The target was a DUF1488 domain-containing protein from Burkholderiaceae.

Target sequence: MSSHSLIWAAVPHNSDGVVFQVRVVHGLQRFYVSRRVLEHVFDLEPKATDARQLELFYTFLKRILARAGIKRSVAGSDTVALQATDFIVPGRSDSHSTQRSIPRTTI

Starting binder: PRRLEDLAGAYAFGFPDGGRIRYFYIPKTDDAELAEFAVEEALSAAARAQPAYRRDYRRLLRRFRRRLRRRGPRAALRAFHREFRRLQRRIRQ

In silico complex, binder last:
């Protein structure tokens, strides 16, 4: 596997997710995984601490780096946000729900 | 809230920022260039959060760079982590 190396990771001041920087093929690239992505994809508990966000990020680091490595920066963004859809296996995922809304909670 | 420094393969650097503790994680690495870049990013963030200690953070960076050149990135990161924690204890006093 073409390895991408994590340089650093940190929780931003607003406690929303993890910002990290990776050595990629053509240089250095910053990425971001939001608290919501950690909750939806990696099962982070609600109101998790900064420490918990980093712990979970590091637990799944190999998977996160693999998806970061295939997502290309487009035009002018210093930080590439990884979204929940970036962790879905392409092709036949028999999700019967539409992903545009989550009607489970109205509050 | 368990100890973050127990994560294998990385050092955790905690500093106060806006009434909470913010953490940077820097993996242990044999790549001097990546180690220096990561340390600079962490210290930039710390100095931004704690401007009163900017001179102390610059001193740590100079010491890290010297050790990086003389003893390599693993030894430099280990010493930097120790010195960074010592500074944080002084700041909290």

All structures and effects described here are a model's predictions, plausible but never checked by experiment.

R22W+E41I in the binder was expected to lower affinity sharply, so the starting design remained the parent, the best so far and the basis of the next mutant. Binder R22, on the second strand, had hydrogen-bonded to the backbone of target V11, while E41, on the first helix, lay against target W8 and formed a salt bridge with R30. The mutant could not be placed reliably. Losing those polar interactions may have mattered, but neither replacement could be blamed alone.

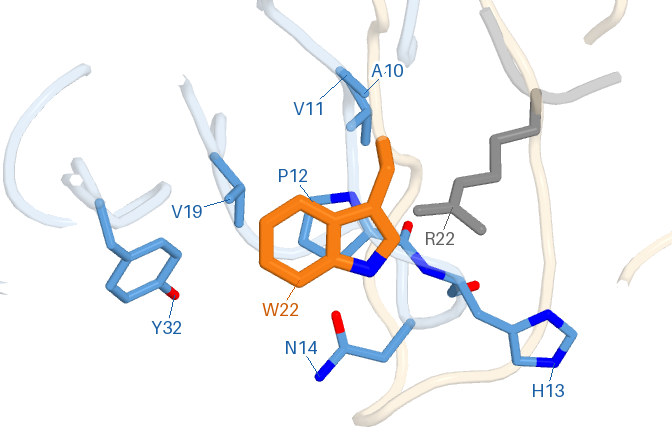
R22W, overlaid on the parent's pose near target V11 and H13, with the old side chain gray, the new one orange and target residues blue. Only one of the repeated predictions is pictured each time, with dashes for its possible hydrogen bonds; only those that persist from model to model count as bonds in the text.

Y23I was tried on the second strand, and binding held about steady, per the model. The tyrosine had only grazed target A9, A10, V11 and L54, whereas isoleucine settled against A51 and L54 in the target's helix. Binder A10 meanwhile lost target Y58, perhaps offsetting the gain. The parent was kept.

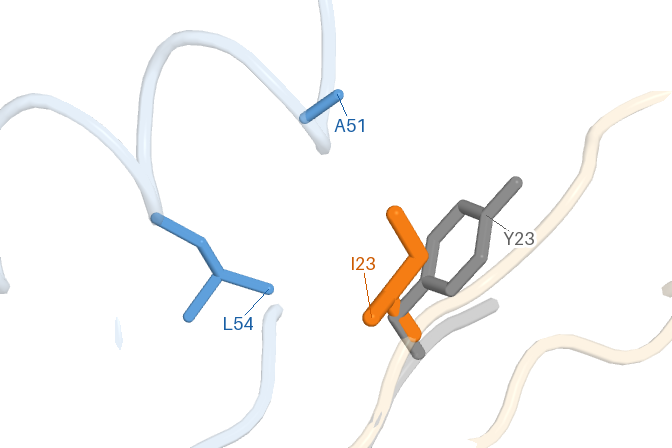
Y23I beside target A51 and L54.

With R22K+F37N, the predicted interaction was essentially unaffected, and neither replacement was retained. Lysine lacked the arginine's hydrogen bond to target V11. On the first helix, the small, polar asparagine gave up most of the phenylalanine's packing against target I7, Q21 and L28, and binder P27 also came away from I7. The contacts did not explain why these losses cost so little.

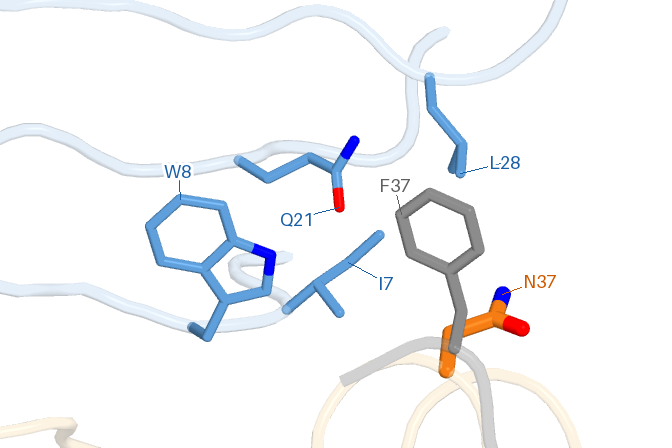
F37N with target I7, Q21 and L28.

Once D17A+I26P was introduced, the design became a far weaker binder in the model and was set aside. Binder D17, on the first strand, had hydrogen-bonded to target H13, while I26 only brushed target I7. No dependable pose emerged. Proline lacks an amide hydrogen and may have distorted the second strand beside its pairing with target A9, although its effect was not separated from that of D17A.

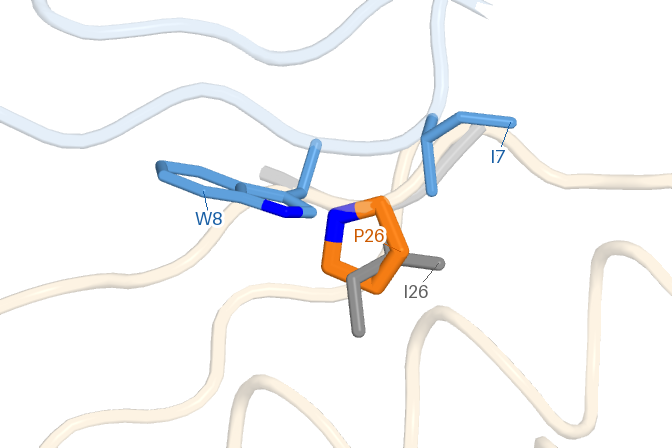
I26P next to target I7 and W8.

Following Y25A, the target was predicted to be bound far better than by the parent, which this mutant replaced. Alanine kept the second strand's backbone hydrogen bond with target A9 but shed the tyrosine's packing on L54. Binder Y23 gained a backbone pairing with target V11 and contact with D50, as binder R22 lost its bond to V11. Removing the bulky ring probably let the two proteins' strands pair more fully.

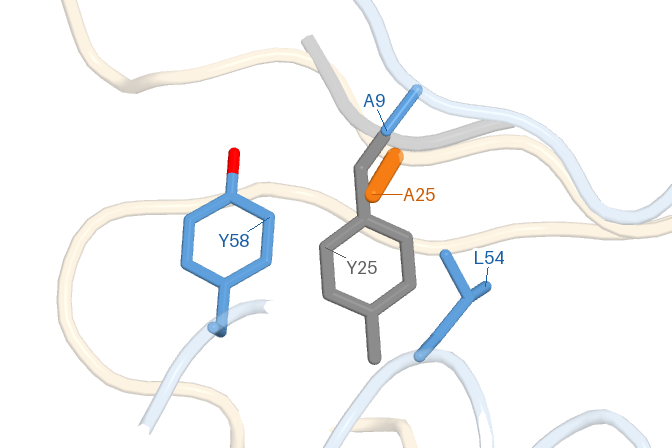
Y25A with target A9, L54 and Y58.

The L34D mutant probably bound more strongly, according to the model, and became the parent. Leucine, on the first helix, had rested against target I7 and R23. Aspartate preserved that packing and added a salt bridge to R23, so the gain plausibly came from giving the arginine an oppositely charged partner.

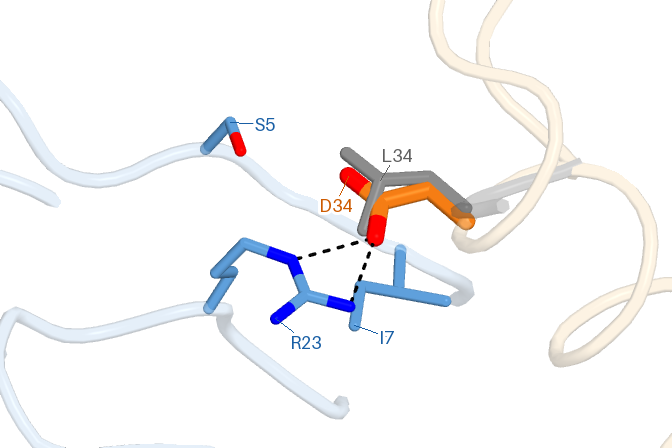
L34D beside target I7 and R23.

D17T in the binder was expected to leave affinity roughly intact and was not carried forward. A backbone hydrogen bond to target H13 gave way to a glancing contact. Binder R22 regained its bond to target V11 and binder Y23 met target A51, which may have compensated.

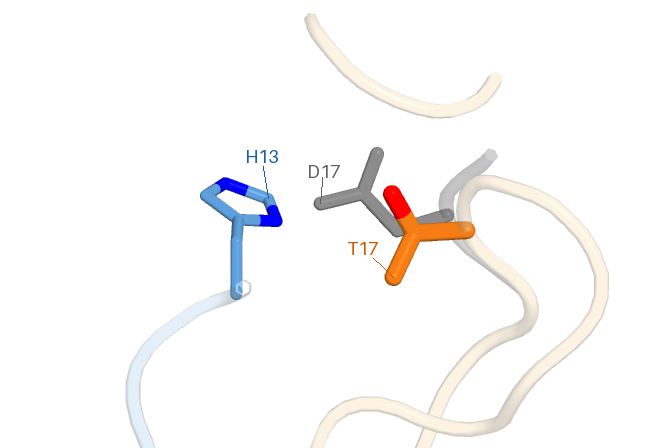
D17T near target H13.

When D34P was tried, modelled binding dropped, so the aspartate stayed. Proline still touched target I7 but lost both the packing and the salt bridge with R23. That supported a role for the charge pair, though proline might also have disturbed the binder's helix.

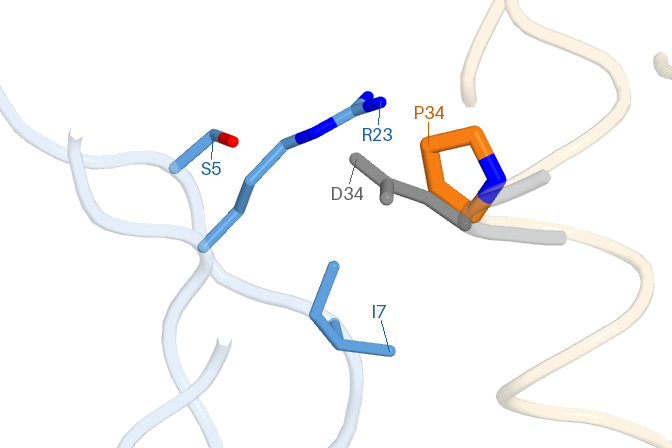
D34P with target S5, I7 and R23.

Under R2D+A25W, interaction with the target was computed to be disfavoured, and the parent stood. Binder R2, in the N-terminal loop, had skimmed target E55, while aspartate made no lasting contact. In this parent A25 touched target L54 and Y58; tryptophan kept Y58 and the bond to A9 but lost L54. Binder L7, A10 and Y23 also lost their respective holds on target E55, Y58 and the V11 backbone. A large ring at 25 may again have hindered strand pairing, though R2D could have contributed.

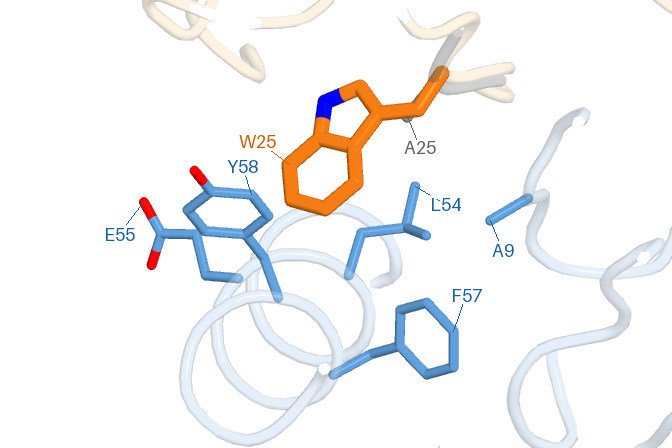
A25W among target A9, L54 and Y58.

Once A25L+F37I was introduced, the design became a tighter binder by prediction and took over as parent. Leucine retained target A9 and Y58 but not L54, while isoleucine retained target I7 and L28 but not W8 or Q21. Binder L4 gained packing and a backbone hydrogen bond at target E55, which binder L7 released, and Y23 lost its links to target V11 and D50. The loop's new grip may have helped, but neither replacement could be credited alone. Pairing Y23 with V11 was evidently dispensable.

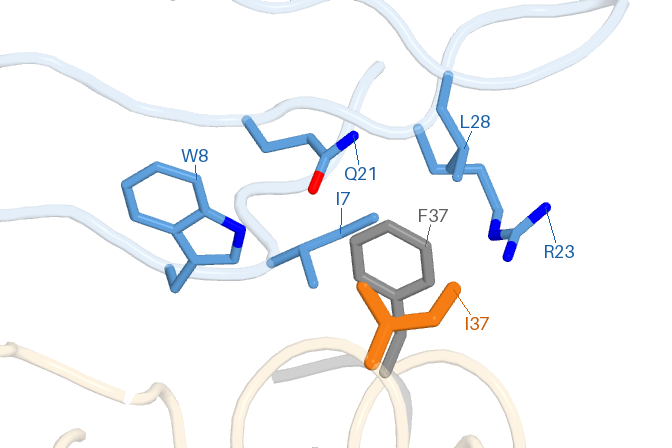
F37I with target I7, W8, Q21 and L28.

Following A38I, the model had the target bound far worse than by the parent, and alanine was kept. From the first helix, its methyl group had nestled against target I7 and W8. Isoleucine held only I7, and a new hydrogen bond from binder R22 to target H13 did not rescue it. The site probably had no room for a larger, branched side chain.

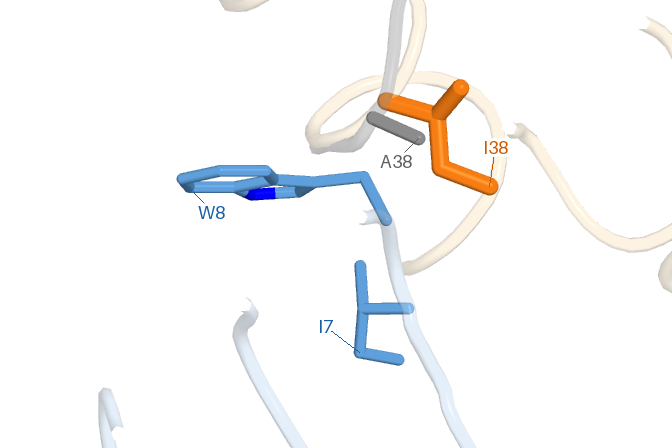
A38I against target I7 and W8.

The A10E+D17L mutant probably bound less strongly, as modelled, and was dropped. These first-strand positions lost their respective contacts with target Y58 and H13, and binder R20 lost its salt bridge to target D50. New backbone bonds joined binder R20 and R22 to target H13 and V11, and binder I21 met target A10. The added strand pairing apparently did not make up for the losses.

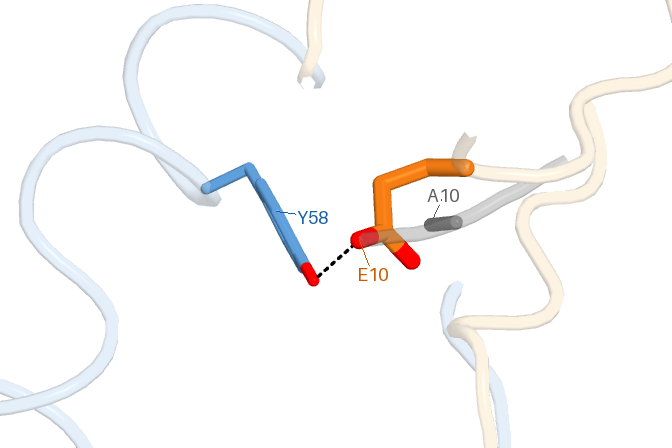
Binder A10E near target Y58.

R3S in the binder's N-terminal loop was expected to leave affinity much as it was. Arginine had made only fleeting contact with target E55, whereas the serine residue formed a backbone hydrogen bond to it. Such a bond may gain little when it merely replaces one to water. The parent was unchanged.

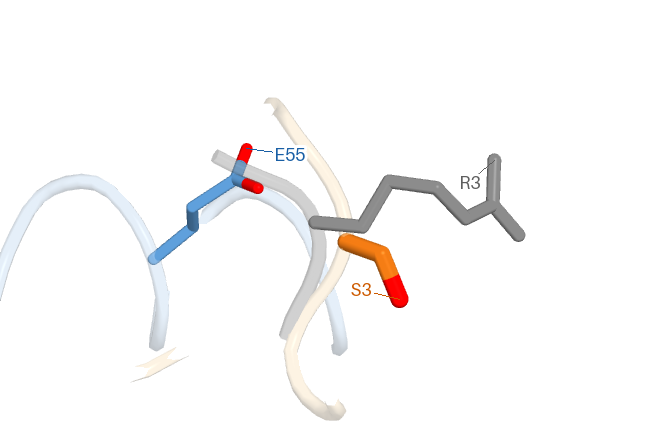
R3S beside target E55.

R20N was tried, and computed binding stayed about level, leaving the parent in place. The shorter, neutral asparagine lost the second strand's salt bridge to target D50 and found no steady partner, suggesting that this charge pair contributed little.

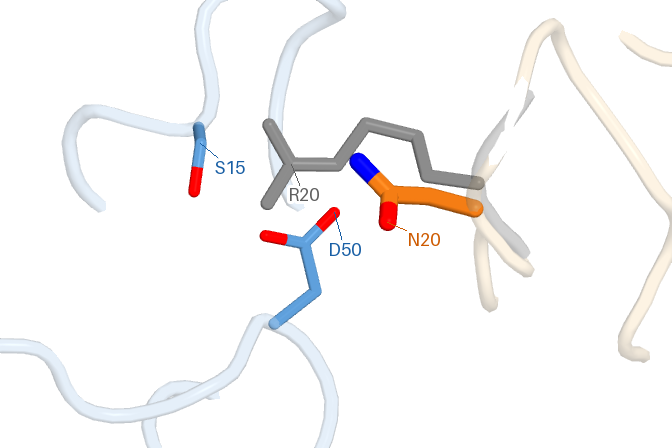
R20N with target S15 and D50.

With D17W+P27Q, the modelled interaction was largely unaffected, and the pair was not adopted. Tryptophan kept a hydrogen bond to target H13 and also leaned against it. Glutamine, on the second strand, preserved the proline's packing on target L6 and I7, hydrogen-bonded to Y58, and paired with the I7 backbone, as its free amide hydrogen would allow. Why these additions brought no benefit was unclear.

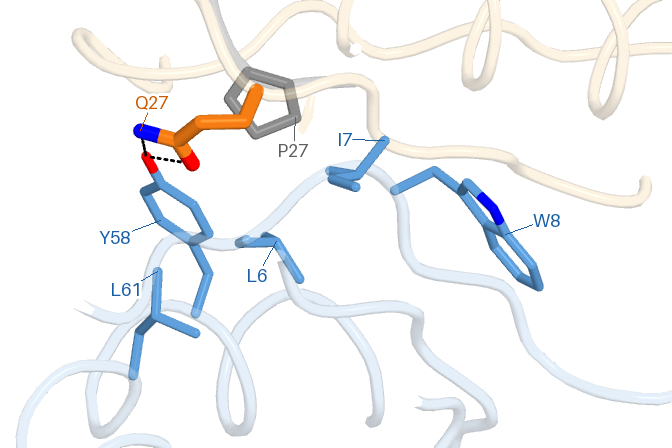
P27Q with target L6, I7 and Y58.

Once A45R was introduced on the first helix, the binder was predicted to be neither appreciably tighter nor weaker, so the parent remained. Alanine had made no stable contact; arginine reached target W8 but came close to the like-charged R30, and the effects may have cancelled. Binder R22 also engaged target H13 and D50, while binder D17 let go of H13.

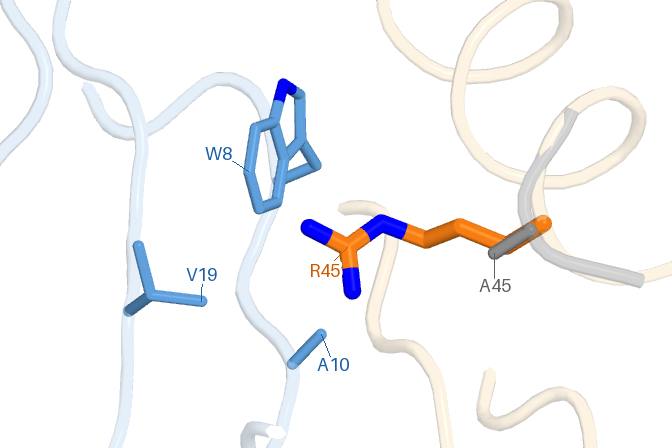
A45R near target W8, A10 and V19.

The best design overall carried Y25L+L34D+F37I relative to the start. It was predicted to bind far better, with a confidently modelled interface.

Final binder: PRRLEDLAGAYAFGFPDGGRIRYFLIPKTDDAEDAEIAVEEALSAAARAQPAYRRDYRRLLRRFRRRLRRRGPRAALRAFHREFRRLQRRIRQ

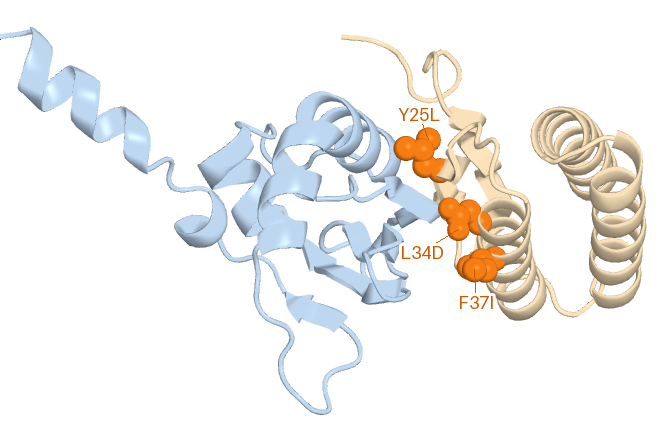
The final complex, with the target pale blue, the binder pale orange and side chains that differ from the start as orange spheres.

The predictions favoured a binder that paired its second strand with target A9 through the backbone of position 25 and covered the neighbouring hydrophobic surface, with binder F24 on target W8 and A10, and binder P27 on target L6 and I7. At 25, alanine beat tyrosine, and leucine did well alongside F37I. On the first helix, the preferred pattern was aspartate at 34 facing target R23, which binder E33 also engaged, isoleucine at 37 against target I7 and L28, and a small alanine at 38 against I7 and W8. Binder E41 spanned target W8 and R30, though it was never tested alone. Binder L4, L7 and A10 supplied nonpolar contacts to the target's helix from A51 to Y58.

The model argued most directly against bulk at binder position 38 and proline at 34. Proline at 26, tryptophan at 25, glutamate at 10 and R22W+E41I also looked worth avoiding, but only on the evidence of double mutants. Binder positions 3, 17, 20, 23 and 45 tolerated some change, and extra contacts alone were a poor guide to tighter predicted binding.